Edits to a nanobody against an RsbT co-antagonist protein domain

The target is a bacterial RsbT co-antagonist protein RsbRD N-terminal domain-containing protein.

Target sequence: MIVTTRLVRLIETHAAPLTERLAGRLRTDPRTAAYRRLDDREIRSRTERVYRNLGLWLDQASDERVEAEYLQLGRERRRGGIPLSHVVAALLLTRRTLWEFVESEAAGDTALDLRQQLDLELLVVRFFDRAIYHTIRGYEAA

Starting nanobody, numbered sequentially along the chain: DVQLQASGGGSVQAGGSLRLSCVASQNIDDFISFGWYRQVPGSQRERVALIVEEQLIYAGSVEGRFTISRDNAKNSIYLQMNNLKPEDSAVYYCRAKNKNTYWGQGTQVTVSS

Computed backbone of the complex, before any changes:
Amino acid sequence: MIVTTRLVRLIETHAAPLTERLAGRLRTDPRTAAYRRLDDREIRSRTERVYRNLGLWLDQASDERVEAEYLQLGRERRRGGIPLSHVVAALLLTRRTLWEFVESEAAGDTALDLRQQLDLELLVVRFFDRAIYHTIRGYEAA
Amino acid sequence: DVQLQASGGGSVQAGGSLRLSCVASQNIDDFISFGWYRQVPGSQRERVALIVEEQLIYAGSVEGRFTISRDNAKNSIYLQMNNLKPEDSAVYYCRAKNKNTYWGQGTQVTVSS
């Protein structure tokens, strides 16, 4: 079952500007300095796929898809000589960019809207916990 | 209703090879993942090899020795098992997953010292 809420759809429809914001941060943040060496179009494509398909990635039915994708990401970054700390920092910036958008765009002053934000936060935490774990596994196995 | 038919098990000496096959009753592109699990008596099933869309995942104990592949025209996946060890002896199960999980019947693999 694909996760669908108002907030998830809002993020997905803003995938392009979120991707631009994240790409800018990856190029300028010292914690991801090695990302300047990577193909910008590849980074943007991968990032936009996450934001544009967020409901799919948050769905537990996609757990094996998440495992496979992030194992592969870890392998690719190791082979590309990107330090693991930079890879993890990039994933953390991806999550932070997403959550800052939610905070800035959500009309979250009602109990229902707050419930939707809390439910989304739990799903987002779960997704990024798994993404980071499998990225490290893929990195270590490369 | 999805049916999975596994075959190709048997007995072999250590160092030998076997090839398992699994035929699905529908197009294998309909599944998120497709692959093989194994079980020894008294243990839970463990993942051996999995195709997830275009990505492959192998258990560490079989990586480099086993190869999973697929043939979409035959709605089939295969597990080529080389350099078999006694530890590989188990019942092997084909598994497919979309929103539901489907299992084939097992096929016994026995590897003698």

All structures and outcomes here are computed predictions, and none has been measured in the laboratory.

1. Changing the binder's Glu53 to Asp and Ile57 to Leu in CDR2, with Lys99 to Arg in CDR3, is expected to enhance affinity. Asp53 keeps the salt bridge to target Arg65 but no longer packs against it. Leu57 still rests on target Glu67 and Ala68, without reaching Leu71. Arg99 pairs with target Asp59, where lysine had no lasting contact, and framework Arg47 gains a bridge to target Glu64. The added charge pairing may explain the gain, though no edit can be credited alone. This mutant becomes the running best.

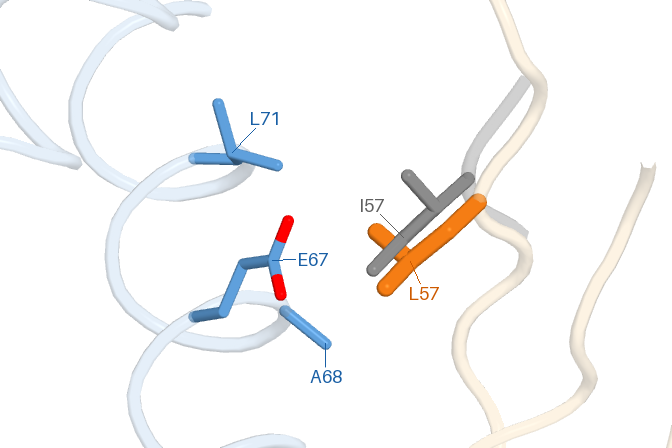
Ile57 to Leu beside target Glu67, Ala68 and Leu71, with the old side chain gray, the new one orange and target residues blue. Each close-up shows one of several predicted models, with close polar atoms joined by dashes; a bond that most other predictions lack is treated as absent in the text.

2. Asp53 to Gly gives a much poorer predicted binder. The model can no longer place the nanobody reliably on the target. Glycine removes the carboxylate that paired with target Arg65 and makes the loop more flexible, and either effect could contribute.

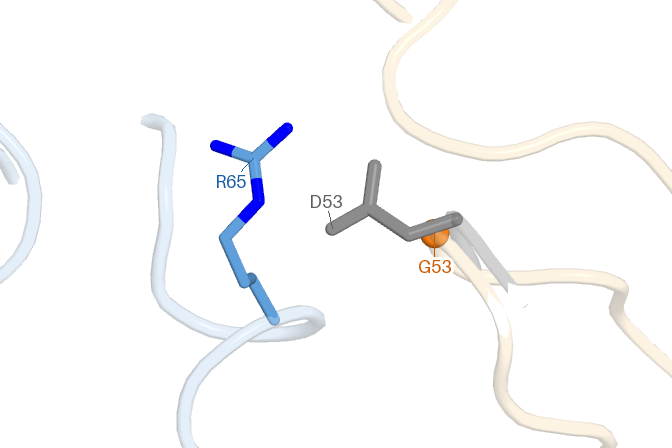
Asp53 to Gly near target Arg65, overlaid on the earlier design's pose.

3. Together, Ile32 to Asp in CDR1, Asp53 to Glu and Arg95 to Tyr in CDR3 are expected to reduce affinity sharply. Asp32 trades hydrophobic packing on target Ala61 and Arg65 for a salt bridge to Arg65, which Glu53 also bridges and lies against. Tyr95 touches and hydrogen-bonds to target Glu64 but cannot replace arginine's charge pairing. The lost packing and lost positive charge plausibly outweigh the new bridge.

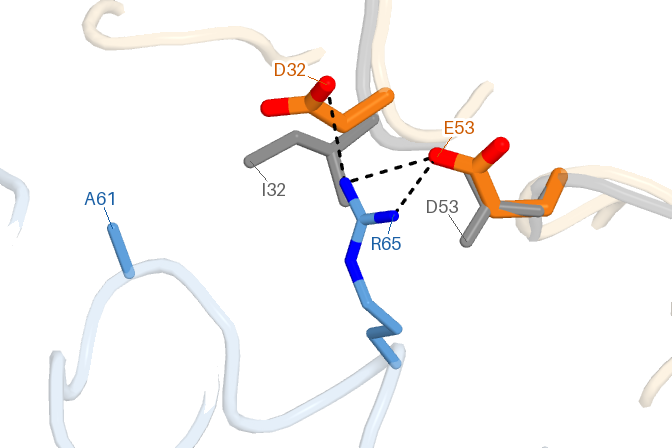
Ile32 to Asp and Asp53 to Glu, with target Ala61 and Arg65.

4. The mutant with Leu50 to Ile and Gln55 to His in CDR2, plus Lys97 to Glu in CDR3, is a far poorer predicted binder. Ile50 still sits against target Glu64, and His55 against target Ala68 and Gln72. Lys97 only grazed target Ala61 and Glu64, but Glu97 brings a negative charge close to Glu64. The binder's Asp53 also ends up near target Glu69. Repulsion from this acidic helix is a likely cause.

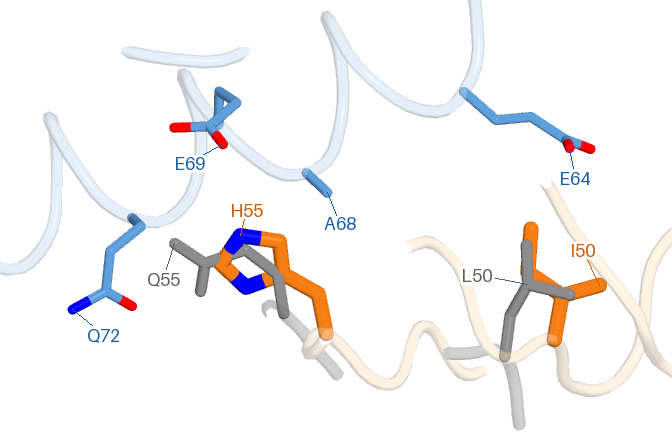
Gln55 to His and Leu50 to Ile, with target Glu64, Ala68, Glu69 and Gln72.

5. Combining Asp53 to Val, Gln55 to Ile and Arg95 to Gly is expected to reduce affinity greatly. No dependable bound arrangement emerges. The edits remove the charges that paired with target Arg65 and Glu64, and replace the amide lying on target Ala68 and Gln72 with a branched hydrocarbon. Their separate costs are unknown.

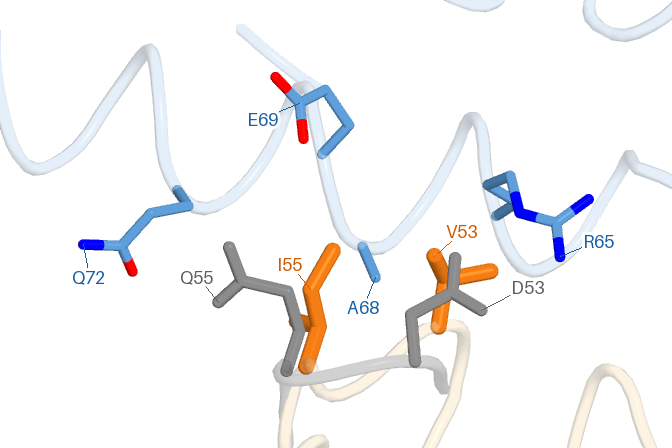
Gln55 to Ile and Asp53 to Val, overlaid on the earlier pose, with target Arg65, Ala68, Glu69 and Gln72.

6. With Ile32 to Tyr, Asp53 to Glu and Arg99 to Pro, the nanobody is a much poorer predicted binder. Its position on the target becomes uncertain. Proline cannot pair with target Asp59 and constrains the CDR3 backbone. Tyrosine may also be too bulky where isoleucine met target Ala61 and Arg65, while Glu53 at least preserves the negative charge.

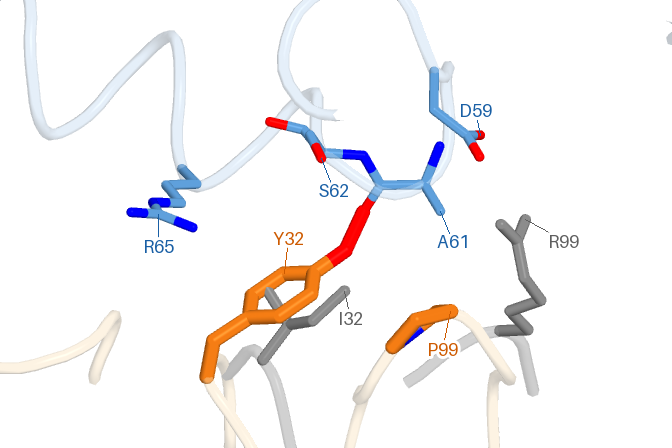
Ile32 to Tyr and Arg99 to Pro, with target Asp59, Ala61, Ser62 and Arg65.

7. Gln55 to Val, Leu57 to Arg and Arg99 to Lys are jointly expected to reduce affinity by a wide margin. The modelled complex is too uncertain to read contacts from. Valine shortens the side chain that reached target Gln72, and arginine puts a charge where leucine covered target Ala68. Lysine at 99 had no stable partner in the starting design, so the bridge to target Asp59 may be lost too.

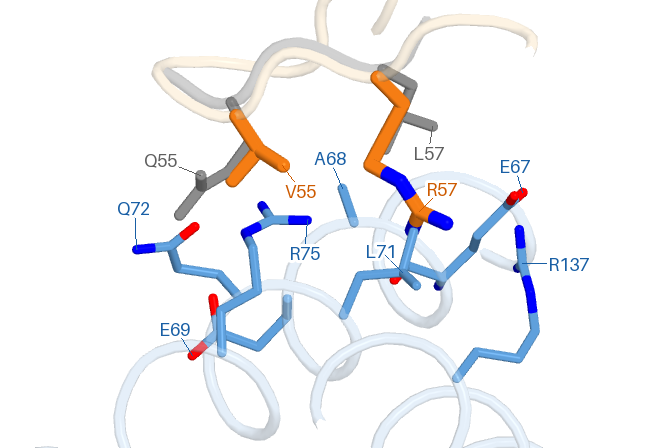
Leu57 to Arg and Gln55 to Val, overlaid on the earlier pose, with target Glu67, Ala68, Glu69, Leu71, Gln72, Arg75 and Arg137.

8. On its own, Asp53 to Glu makes a poorer predicted binder. Glutamate keeps the salt bridge to target Arg65 and adds packing against it, but the binder's Arg47 loses its bridge to target Glu64. The longer side chain may shift how the nanobody sits. This suggests that Asp53 contributed to the gain in mutant 1, and that the larger losses in mutants 3 and 6 involved their other edits.

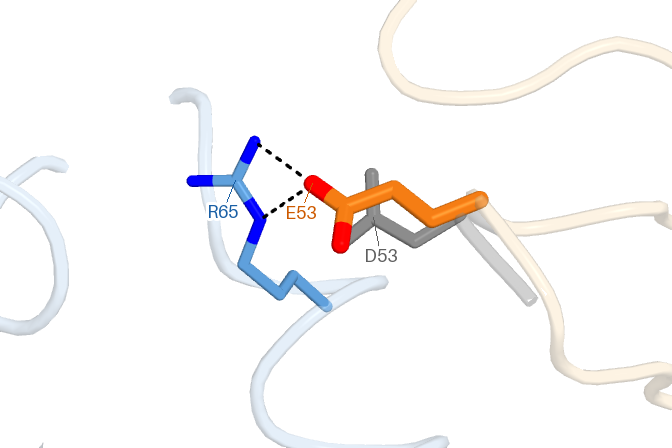
Asp53 to Glu beside target Arg65.

9. Leu57 to Gly is expected to reduce affinity severely. Without the side chain that lay on target Glu67 and Ala68, the model finds no convincing docking. Hydrophobic cover on this part of the helix appears important, although glycine could also loosen the binder's own structure.

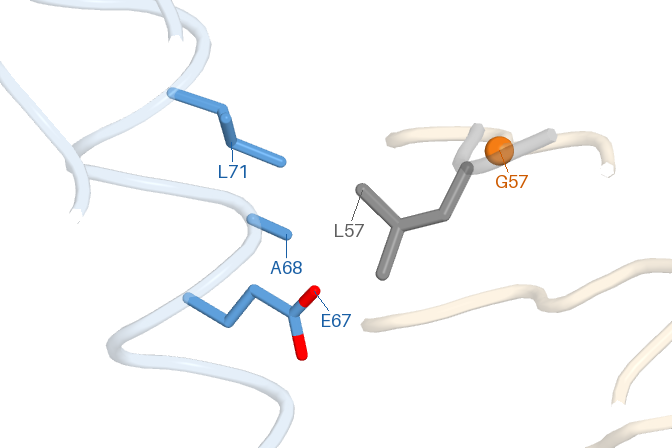
Leu57 to Gly, with target Glu67, Ala68 and Leu71.

10. Ser33 to Tyr in CDR1, Leu50 to His and Gln55 to Leu yield a far poorer predicted binder. The binding mode is unresolved. Ser33 hydrogen-bonded to target Glu64 and Leu50 packed against the same residue, so rings at both positions may crowd it. Leu55 also removes a polar group beside target Gln72.

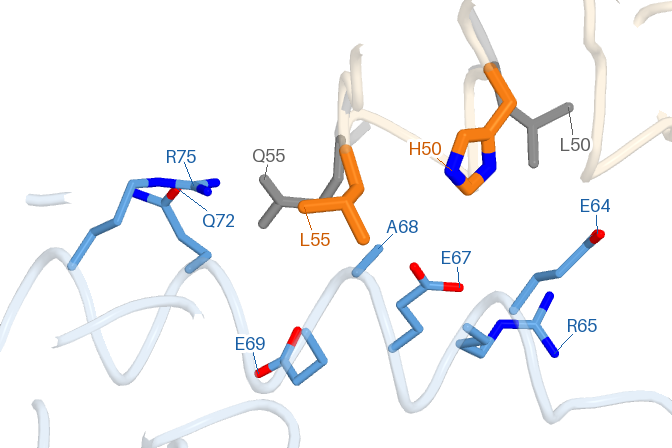
Gln55 to Leu and Leu50 to His, overlaid on the earlier pose, with target Glu64, Arg65, Glu67, Ala68, Glu69, Gln72 and Arg75.

11. Gln55 to His alone is expected to enhance affinity. Histidine keeps glutamine's contacts with target Ala68 and Gln72, and also packs against and hydrogen-bonds to target Glu69. A flat ring that can donate a hydrogen bond seems well suited to this spot. The loss in mutant 4 therefore probably came from Ile50, Glu97 or both. His55 is carried into the running best.

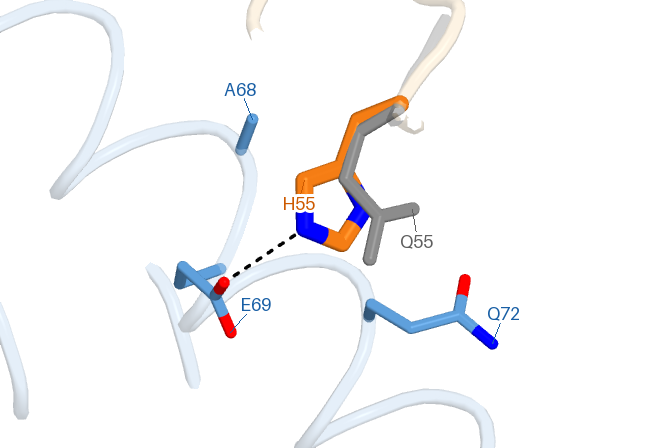
Gln55 to His, with target Ala68, Glu69 and Gln72.

12. A mutant carrying Leu50 to Lys, Val52 to Trp in CDR2 and His55 to Arg is a much poorer predicted binder. It has no well-defined placement on the target. Val52 fitted against target Glu64, Arg65 and Ala68, where tryptophan may simply lack room. Any attraction of Lys50 to target Glu64, or of Arg55 to target Glu69, is evidently not enough to rescue the combination.

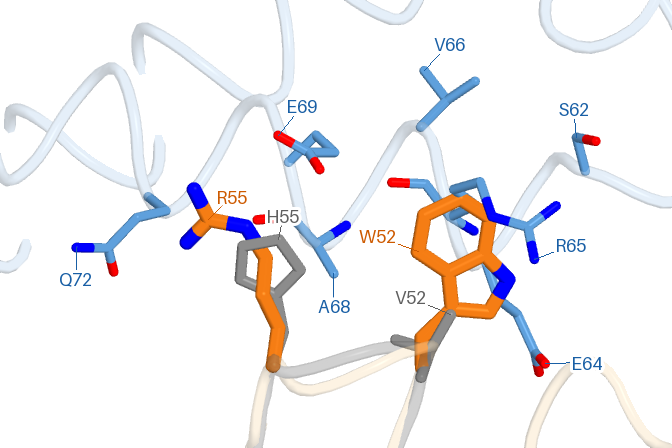
Val52 to Trp and His55 to Arg, overlaid on the earlier pose, with target Ser62, Glu64, Arg65, Val66, Ala68, Glu69 and Gln72.

13. Leu50 to Gln, Leu57 to Ile and Arg99 to Lys are expected to reduce affinity substantially. Gln50 exchanges packing on target Glu64 for a hydrogen bond. Ile57 stays on target Ala68 but moves from Glu67 to Leu71, and Lys99 does not hold the bridge to target Asp59. Elsewhere in the binder, Arg47 approaches the like-charged target Arg137, Ile32 leaves target Ala61, and Lys97 settles against target Glu64. Lysine's behavior matches the starting design, suggesting that positive charge alone is insufficient at 99.

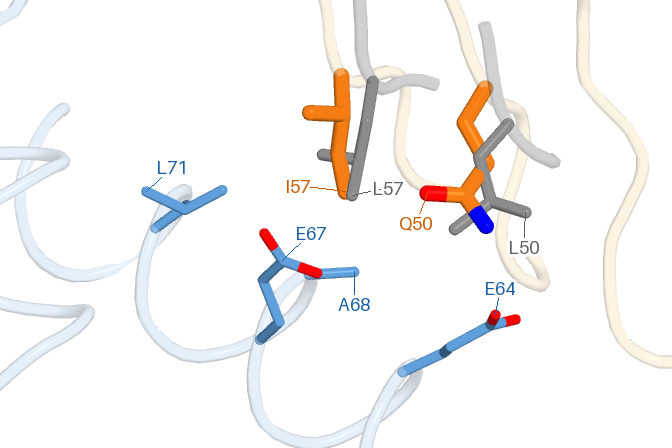
Leu57 to Ile and Leu50 to Gln, with target Glu64, Glu67, Ala68 and Leu71.

14. Introducing Leu57 to Trp, Arg95 to Glu and Arg99 to Phe produces a far poorer predicted binder. The model cannot settle on a complex. The arginines that paired with target Glu64 and Asp59 are gone, and Glu95 would probably repel Glu64. Tryptophan may also overfill the space beside target Glu67 and Ala68.

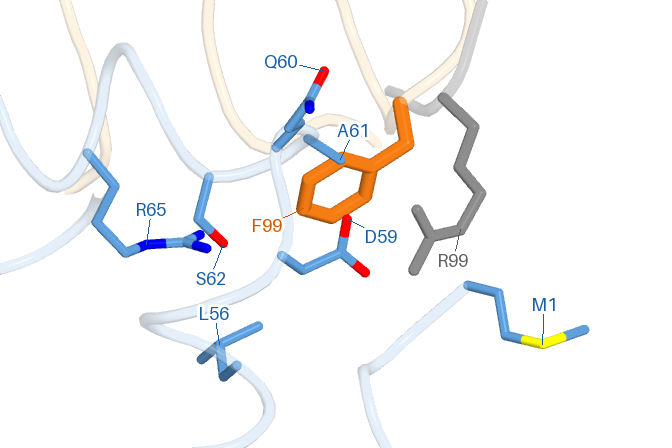
Arg99 to Phe, overlaid on the earlier pose, with target Met1, Leu56, Asp59, Gln60, Ala61, Ser62 and Arg65.

15. Ile28 to Leu and Asp29 to Asn in CDR1, with Asn98 to Thr in CDR3, make a better predicted binder. None of the new residues contacts the target consistently, and among the old ones only Asn98 brushed target Ala61. The binder's His55 even loses its packing on target Gln72, so the contacts do not explain the gain. All three edits join the running best.

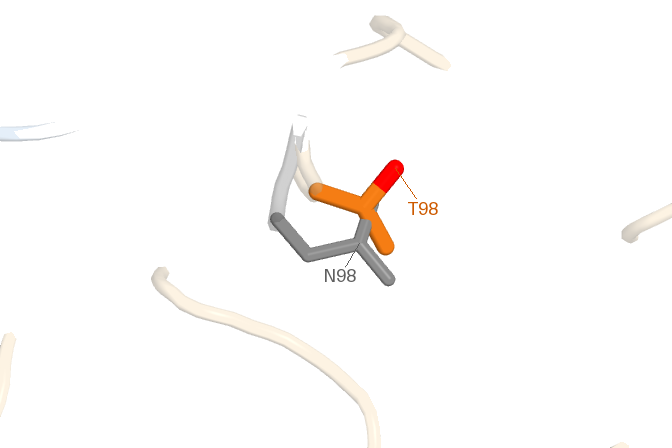
Asn98 to Thr, with no target residue close enough to be drawn.

16. Arg99 to Phe, as a single edit, is expected to reduce affinity markedly. The nanobody no longer docks with any certainty. Phenylalanine offers bulk but no charge to pair with target Asp59. Taken with the lysine and proline mutants, this points to a need for arginine's long reach and guanidinium group.

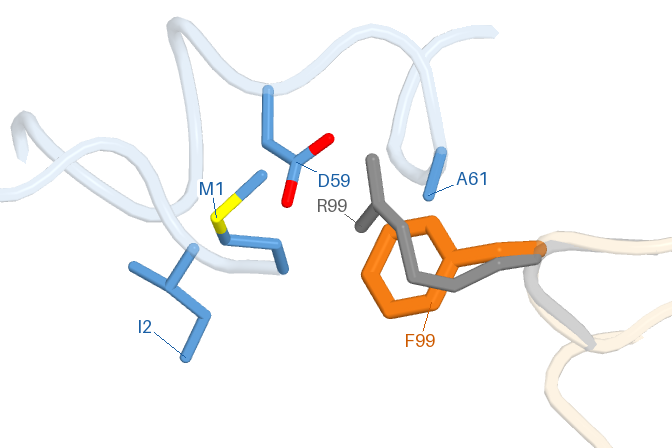
Arg99 to Phe, overlaid on the earlier pose, with target Met1, Ile2, Asp59 and Ala61.

17. Lys97 to Ile results in a poorer predicted binder. Lysine made only glancing contact with target Gln60, Ala61 and Glu64, and isoleucine keeps just the touch on Glu64. The binder's Arg47 bridges to target Glu64 and His55 regains target Gln72, but Asp53 moves near the like-charged target Glu69. As with Glu97 in mutant 4, removing a positive charge beside an acidic surface may be the cost.

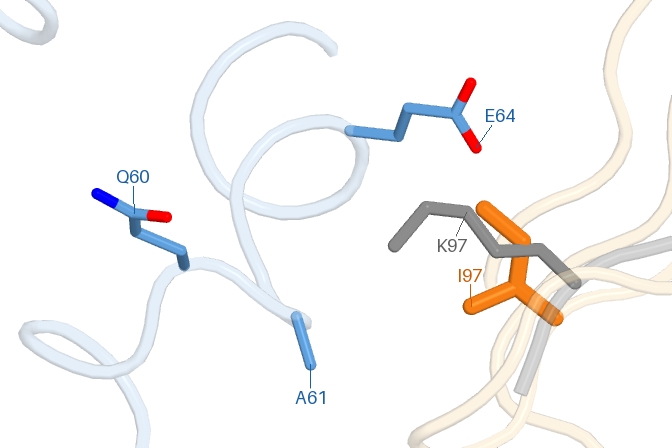
Lys97 to Ile, with target Gln60, Ala61 and Glu64.

The best design overall is mutant 15, which accumulates the edits of mutants 1, 11 and 15. It is a far better predicted binder than the starting nanobody, and its interface is modelled with confidence.

Final sequence: DVQLQASGGGSVQAGGSLRLSCVASQNLNDFISFGWYRQVPGSQRERVALIVDEHLLYAGSVEGRFTISRDNAKNSIYLQMNNLKPEDSAVYYCRAKTRNTYWGQGTQVTVSS

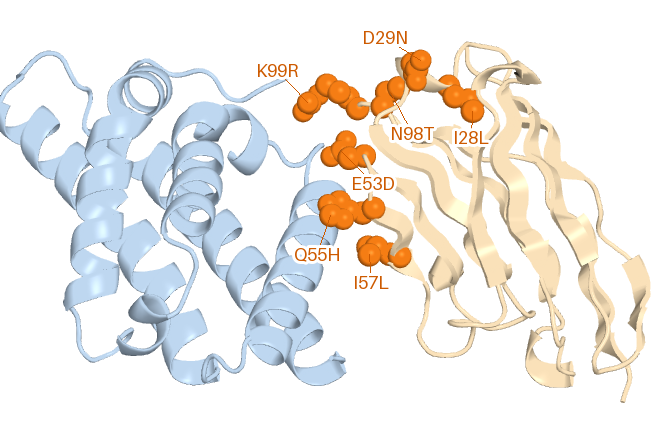
The final complex, with the target pale blue, the binder pale orange and side chains that differ from the start as orange spheres.

The predictions favor a binder that matches the charges along the target's Asp59 loop and the largely acidic helix that follows. Binder Arg99 pairs with target Asp59, Arg95 with target Glu64, and framework Arg47 with target Glu67. Lysine is preferred nearby at binder position 97. Target Arg65 calls for an acid at binder position 53, with aspartate favored over glutamate.

Around these pairs, the predictions favor aliphatic side chains of moderate size. Binder Leu57 covers target Glu67, Ala68 and Leu71, Val52 meets target Glu64 and Arg65, Leu50 lies on target Glu64, and Ile32 on target Ala61. Binder Ser33 hydrogen-bonds to target Glu64, while His55 rests on target Ala68 and hydrogen-bonds to Glu69.

The clearest changes to avoid in the binder are glycine at 53 or 57, phenylalanine at 99 and isoleucine at 97, each disfavored on its own. Aromatic rings at 32, 33, 50, 52 or 57, and acids at 95 or 97, also fare badly in the predictions, though only in combination with other edits.